Mutating a nanobody against a SnoaL-like domain-containing protein

Target, a SnoaL-like domain-containing protein from Actinomycetes: MSSAHALYGRWITELWNGRPVAAELVTDDFVGHWPGREVQGPDALAQIIEQTRNMFSDLSFAIQVGPLSEGELVAGRWVGTGHGPHGPVSFTGNDILRLAADGRRFAEYWTGTSAG

Starting nanobody binder, numbered sequentially: EVQLVESGGGVVQPGGSLRLSCAASGFTLSKYSMSWVRQAPGKGPEWVSSIVSLLNILLYADSVKGRFTISRDNSKNTLYLQMNSLRPEDTALYYCARDKDPEDGYTGAWAYDHSSQGTLVTVSS

Computed backbone of the complex, before any changes:
């Protein structure tokens, strides 16, 4: 089990599930690439996650496939579930993350999401 | 002044397609969650689809999954709803709506603070 896989586990099960660990998991110069938007640094990442979670009740993320790694890249597929204003929702996404040179935090992130 | 102006409605036969547009002014569309809502004659409003702005998460009502696609073009500040395989039960007034700013005490219910007037979609043979 690589440290990159453990880091991705925390990315999904801790960070995206609302634990305040962004600065532990991403570098100060972190850049996240969402369609039509970039997010820079751990504070902006934490804010976007909090805002997303506030749009749903009992939102939960889990790893569906992976993680897989090659060199400095880590990839995985996740599923999010919760309740919106019109009942239960489910959606999925695929992540690619790049480790920083120290191998301890992610420096860059690319994502695509799909309707559940 | 925040405005949402929709277009693209019309009359189409079952199985046909239409593309609705919703042009936004007075705000940056990509910073807000946006929804399409429809109201059939004699019925209350029914949520159709949303795009959750911050992560671009796409959500669909079960009745339209696989047939409708929500999207946006940030360079044109415009939201779209591509409607394929239309059925008579899709007949409704369709409007787009902007979700309320979460910092205004959002409680987990989606509260729309602005909406368009609506464009009529009629699916009949």
């Amino acid at each position: 089990m690589s440290s990159a896989h453990a880091l991705y586990g925390r990315w999904i099960t801790e960070l995206w599930n609302g634990r305040p660990v962004a600065a532990e998991l991403v570098t100060d110069d972190f850049v996240g690439h969402w369609p039509g938007r970039e997010v820079q640094g751990p504070d902006a990442l934490a804010q976007i996650i909090e805002q997303t979670r506030n749009m749903f009740s009992d939102l939960s993320f889990a790893i569906q496939v992976g993680p897989l790694s090659e060199g400095e890249l880590v990839a995985g597929r996740w599923v999010g579930t919760g309740h919106g204003p019109h009942g239960p929702v489910s959606f999925t996404g695929n992540d690619i993350l790049r480790l920083a040179a120290d191998g301890r935090r992610f420096a860059e992130y690319w994502t695509g999401t799909s309707a559940g | 002044e925040v405005q949402l102006v929709e277009s693209g409605g019309g009359v189409v036969q079952p199985g046909g397609s239409l593309r609705l547009s919703c042009a936004a002014s007075g705000f940056t569309l990509s910073k807000y969650s946006m929804s399409w809502v429809r109201q059939a004659p004699g019925k209350g409003p029914e949520w159709v689809s949303s795009i959750v702005s911050l992560l671009n998460i796409l959500l669909y009502a079960d009745s339209v999954k696989g047939r409708f696609t929500i999207s946006r073009d940030n360079s044109k500040n415009t939201l779209y709803l591509q409607m394929n395989s239309l059925r008579p039960e899709d007949t409704a007034l369709y409007y787009c709506a902007r979700d309320k700013d979460p910092e205004d005490g959002y409680t987990g219910a989606w509260a729309y603070d602005h909406s368009s007037q609506g464009t009529l979609v009629t699916v009949s043979s």

All structures and outcomes here are computational predictions, not measurements.

Trial 1. Problem: Is Val52Ile in the binder likely to harm binding? Solution: No, it is predicted to be neutral, so the starting design stays. Both side chains rest against Met55 in a target helix, and the extra carbon finds no new partner.

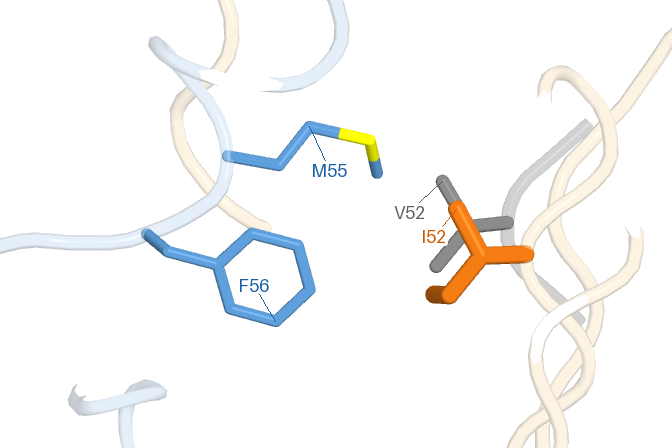
Val52Ile near target Met55 and Phe56, with the old side chain gray, the new one orange and target residues blue. Only one of the repeated predictions is pictured each time, with dashes for its possible hydrogen bonds; the discussion ignores those that don't recur across predictions.

Trial 2. Problem: Do Ser30Met, Ser33Leu, Ser53Asp and Ile57Asp together reduce affinity? Solution: Yes, predicted affinity falls sharply. Originally, binder Ser30 and Ser53 graze target Arg37, binder Ser33 grazes target Met55, and binder Ile57 lies against target Phe91. The variant cannot be placed reliably. A charge beside that nonpolar ring may be costly, but no single mutation can be blamed.

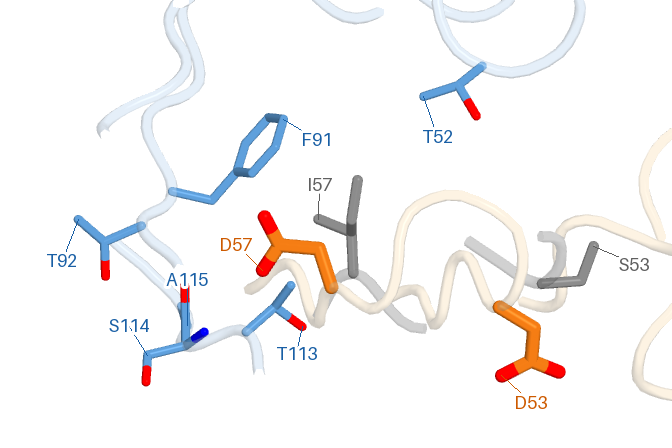
Ile57Asp and Ser53Asp, overlaid on the earlier pose, with target Thr52, Phe91 and Thr113.

Trial 3. Problem: Does the Ile57Gln variant outperform the best design so far? Solution: No, it is predicted to underperform. Isoleucine meets Phe91 on a target strand, whereas the glutamine variant has no dependable modelled position. A polar amide probably suits this aromatic surface poorly.

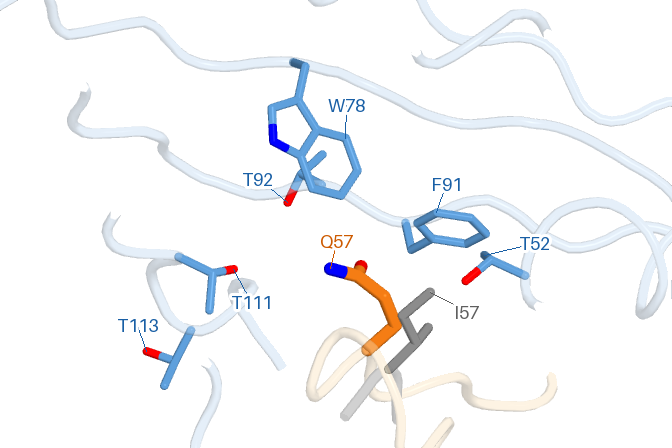
Ile57Gln with target Trp78, Phe91 and Thr113.

Trial 4. Problem: Is Ile57Phe likely to harm binding? Solution: No, it is predicted to be neutral, and isoleucine stays. The ring keeps the contact with target Phe91 and also reaches target Thr52 and Thr113. There seems to be room for a larger hydrophobic group, but no reward.

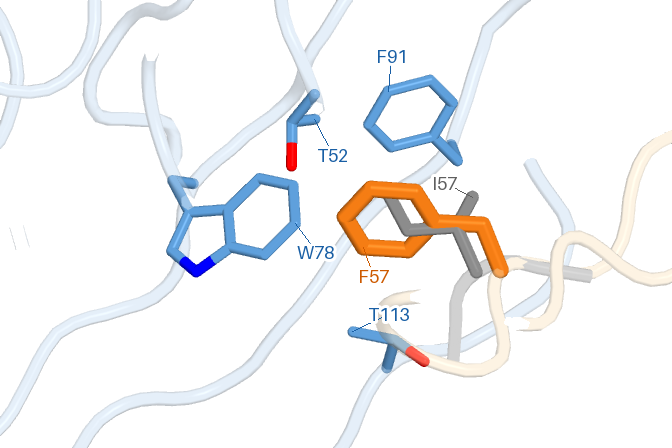
Ile57Phe with target Thr52, Trp78, Phe91 and Thr113.

Trial 5. Problem: Does Asn56Gly reduce affinity? Solution: No, predicted affinity is about the same, and the mutation is not kept. Removing the side chain gives up contact with target Pro35, but the backbone hydrogen bond to target Thr113 survives. The side chain apparently contributes little.

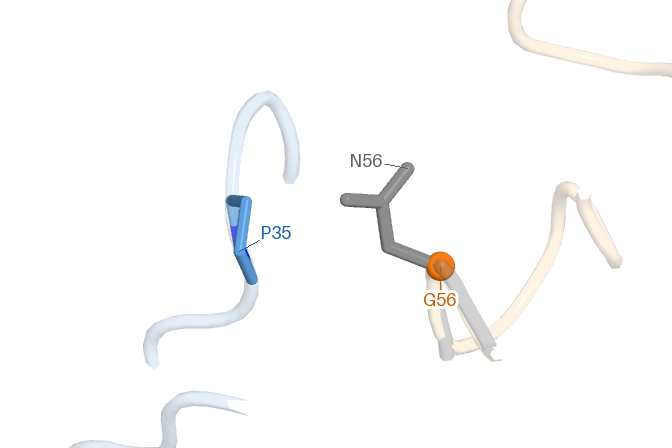
Asn56Gly beside target Pro35.

Trial 6. Problem: Does combining Asn56Gly, Pro102Glu, Asp104Gly and Gly105Thr outperform the best design so far? Solution: Yes, it is predicted to bind better, and all four mutations carry forward. Binder positions 102, 104 and 105 previously have no stable contacts. Now the Gly104 backbone hydrogen-bonds to target Gln51, which binder Thr105 also brushes, while binder Glu102 remains unpartnered. Target Arg37 gains a salt bridge with binder Glu103 and a hydrogen bond with the backbone of binder Leu54. Meanwhile, binder position 56 leaves target Pro35 and only skims target Thr113, and binder Trp110 loses target Phe56. The altered loop may position its polar groups better, though the credit cannot be divided among the mutations.

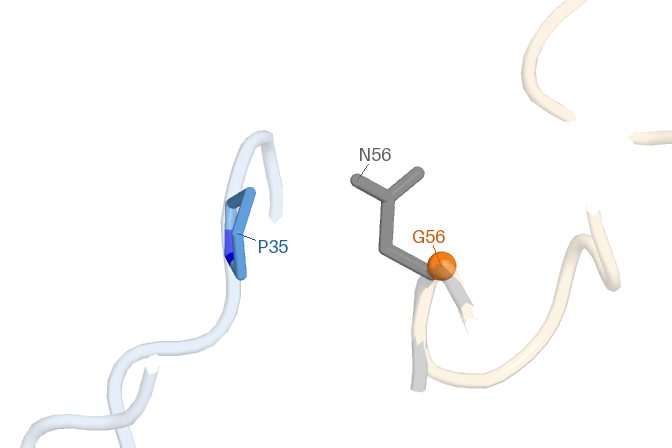
Asn56Gly, one of the combined mutations, beside target Pro35.

Trial 7. Problem: Are Leu55Gly, Ile57Pro, Glu103Asp and Thr105Gly together likely to harm binding? Solution: Yes, the predicted harm is large. Beforehand, binder Leu55 nestles against target Trp16, Trp34 and Ile48, and binder Ile57 against target Phe91. Binder Glu103 pairs with target Arg37, and binder Thr105 brushes target Gln51. No reliable arrangement emerges afterward. Losing hydrophobic bulk is a plausible cause, but proline's rigidity or the shorter acid could contribute.

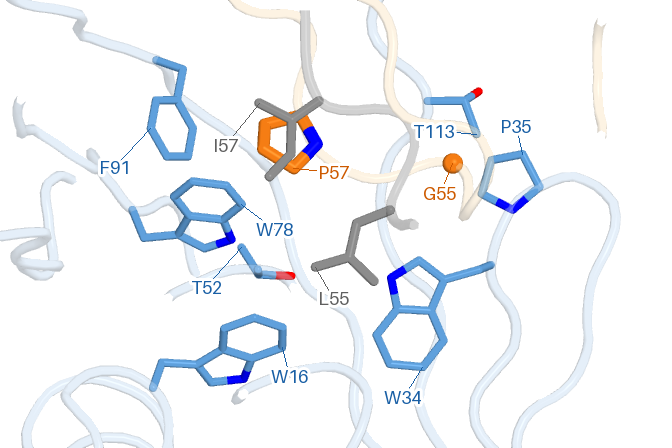
Leu55Gly and Ile57Pro with target Trp16, Trp34 and Phe91.

Trial 8. Problem: Does Val52Leu reduce affinity? Solution: No, it greatly raises predicted affinity, making this the best design so far. Valine reaches only target Met55, while leucine also meets target Phe56. Because isoleucine brought no gain in the starting design, leucine's more distant branch point may matter more than its size. Elsewhere, target Met55 gains binder Leu54 and loses binder Trp110, binder Lys65 hydrogen-bonds to the backbone of target Ser90, and binder Leu55 leaves target Thr52.

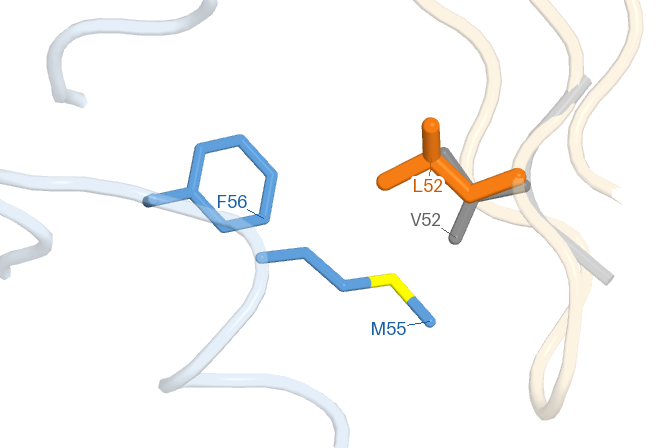
Val52Leu with target Met55 and Phe56.

Trial 9. Problem: Does the Tyr106Thr variant outperform the best design so far? Solution: No, its predicted binding is weaker. Tyrosine spans target Asn54 and Met55, but threonine reaches only Met55. Binder Tyr60 picks up target Ala115, apparently too little to replace the ring's broad surface.

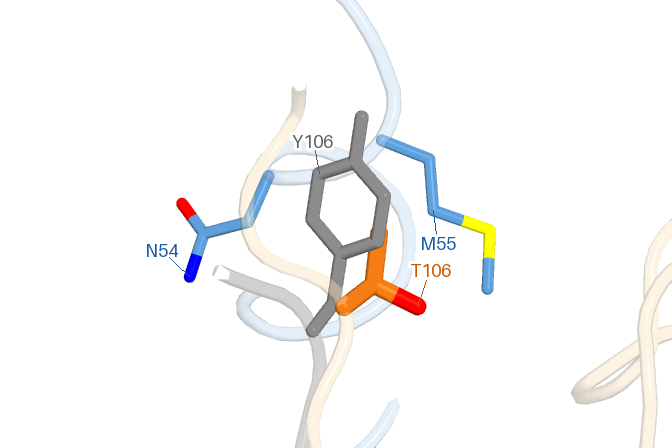
Tyr106Thr with target Asn54 and Met55.

Trial 10. Problem: Are Gly104Gln, Tyr106Ser, Trp110Val and Tyr112Gln together likely to harm binding? Solution: Yes, they are predicted to be harmful. The binder shifts, and its position 104 trades a glancing contact with target Gln51 for a hydrogen bond to the backbone of target Gly84. Binder position 110 moves from target Pro85 to His86. Replacing the tyrosines removes their contacts with target Asn54, Met55 and His86, including a hydrogen bond to His86. The salt bridge to target Arg37 also disappears. These losses probably outweigh the gains, but none is isolated here.

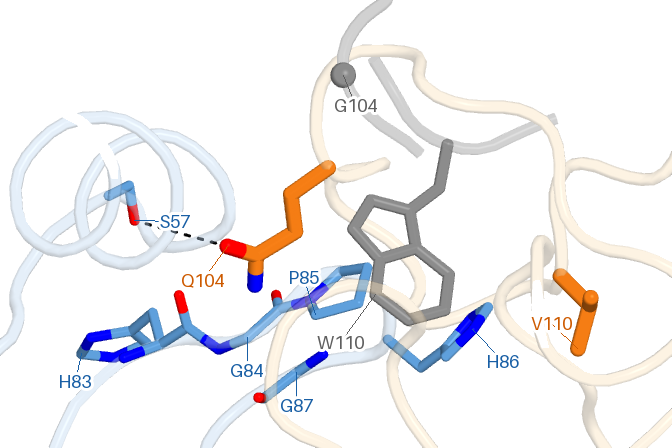
Gly104Gln and Trp110Val near target Gly84, Pro85 and His86, with the old binder overlaid on the new pose.

Trial 11. Problem: Does Trp110Phe reduce affinity? Solution: No, predicted affinity hardly changes, and tryptophan stays. Both rings lie against Pro85 in a target loop, and phenylalanine adds neighboring His86. The smaller aromatic seems sufficient.

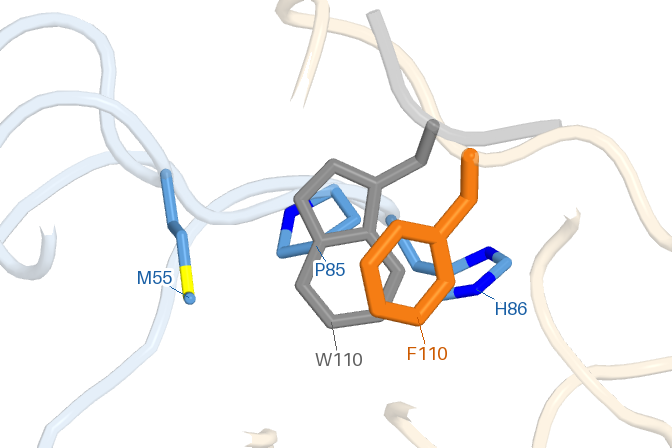
Trp110Phe with target Met55, Pro85 and His86.

Trial 12. Problem: Does the Leu55Tyr variant outperform the best design so far? Solution: No, it is predicted to underperform badly. Tyrosine keeps target Trp34 and Ile48, adds target Thr52 and Thr113, and hydrogen-bonds to Thr52, but loses target Trp16. Binder Leu58 gains target Ala115, while binder Lys65 loses its bond to target Ser90. The long, polar-tipped ring probably fits this hydrophobic patch poorly despite its extra contacts.

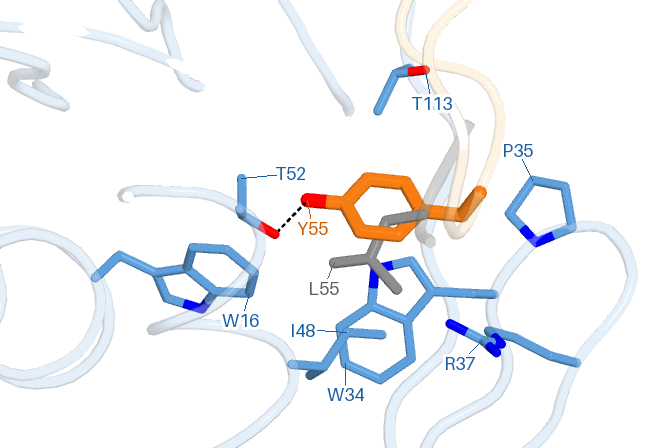
Leu55Tyr with target Trp16, Trp34, Ile48 and Thr52.

Trial 13. Problem: Is Ile57Tyr likely to harm binding? Solution: No, it is expected to be neutral, and isoleucine stays. Tyrosine retains target Phe91 and adds target Thr52, Trp78 and Thr113. As with phenylalanine, a nonpolar face against Phe91 appears to be what counts.

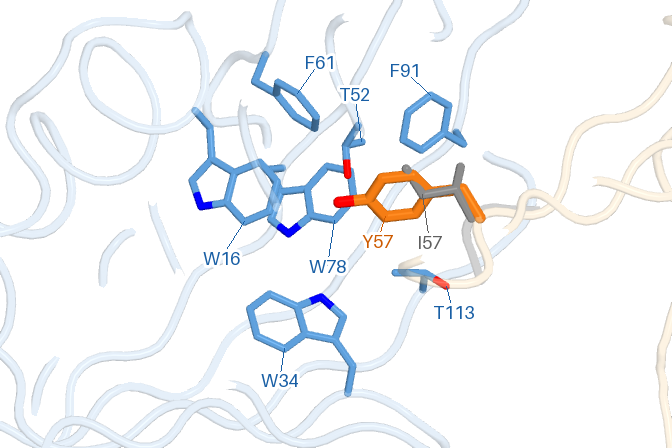
Ile57Tyr with target Thr52, Trp78, Phe91 and Thr113.

Trial 14. Problem: Does Tyr106Trp reduce affinity? Solution: No, computed affinity stays level, and tyrosine is retained. Either ring covers target Asn54 and Met55. Tryptophan also hydrogen-bonds to the Asn54 backbone, perhaps merely replacing a bond to water.

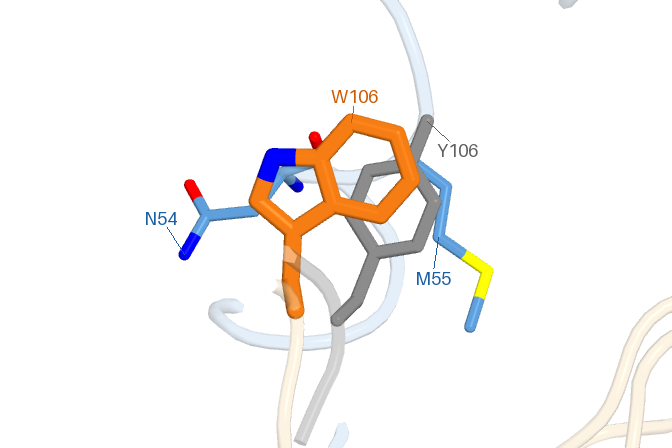
Tyr106Trp with target Asn54 and Met55.

Trial 15. Problem: Does the Ser33Glu variant outperform the best design so far? Solution: No, its predicted binding is far weaker. Serine has no lasting target contact, whereas glutamate presses against target Met55. Binder Leu55, Gly56 and Tyr60 gain contacts with target Thr52, Thr113 and Ala115, respectively. Crowding a charged group against methionine may cost much more than these return.

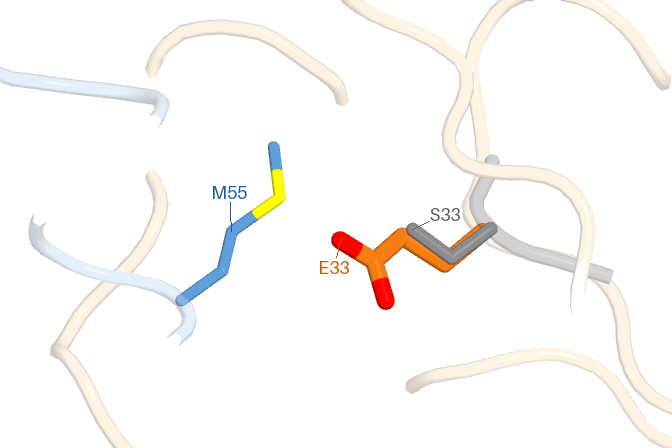
Ser33Glu beside target Met55.

Trial 16. Problem: Is Leu55Gly alone likely to harm binding? Solution: Yes, the predicted harm is severe. Leucine's packing against target Trp16, Trp34 and Ile48 gives way to faint contacts with target Trp34, Pro35 and Thr113, and binder Leu54 loses its backbone bond to target Arg37. Binder Gly56 gains a backbone bond to target Thr113 and binder Tyr60 meets target Ala115, but neither seems to replace leucine as a hydrophobic anchor.

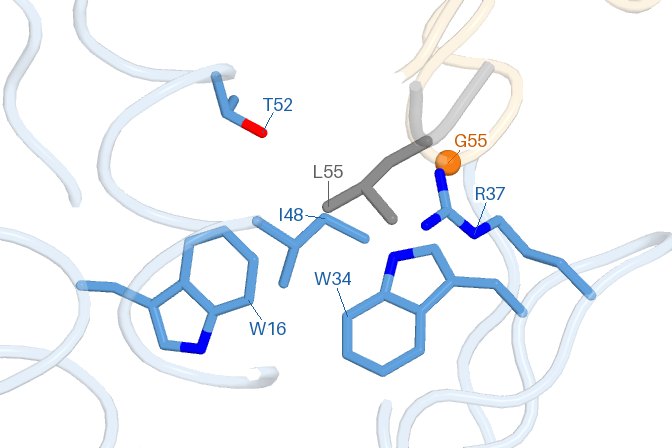
Leu55Gly with target Trp16, Trp34 and Ile48.

The best design overall comes from trial 8. It carries Val52Leu, Asn56Gly, Pro102Glu, Asp104Gly and Gly105Thr and is predicted to bind far better than the start, with moderate confidence in the modelled interface.

Final sequence: EVQLVESGGGVVQPGGSLRLSCAASGFTLSKYSMSWVRQAPGKGPEWVSSILSLLGILLYADSVKGRFTISRDNSKNTLYLQMNSLRPEDTALYYCARDKDEEGTYTGAWAYDHSSQGTLVTVSS

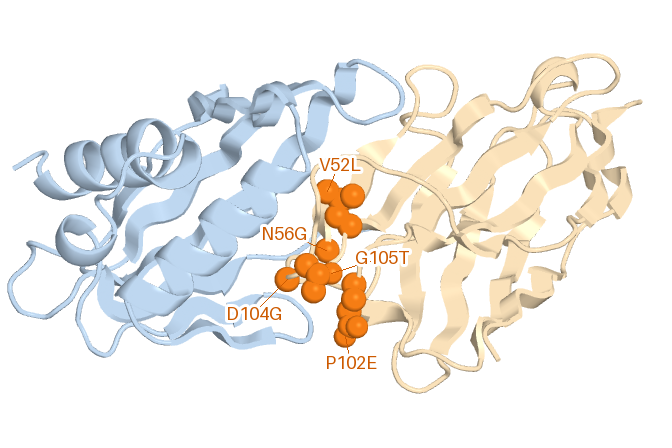
The final complex, with the target pale blue, the binder pale orange and mutated side chains as orange spheres.

The predictions favor a closely fitted hydrophobic center. Binder position 52 does best with leucine against target Met55 and Phe56, and binder position 55 with leucine against target Trp16, Trp34 and Ile48. Binder position 57 accepts isoleucine, phenylalanine or tyrosine against target Phe91. Aromatic rings suit binder position 106, over target Asn54 and Met55, and binder position 110, beside target Pro85.

Binder Trp47, Leu54 and Leu59 add packing, while binder Glu103, Lys65 and Tyr112 make polar links to target Arg37, Ser90 and His86, respectively, although none of these is tested alone. On the binder, the predictions argue against glycine or tyrosine at 55, glutamine at 57, threonine at 106 and glutamate at 33. They favor matching shape and polarity over simply adding contacts.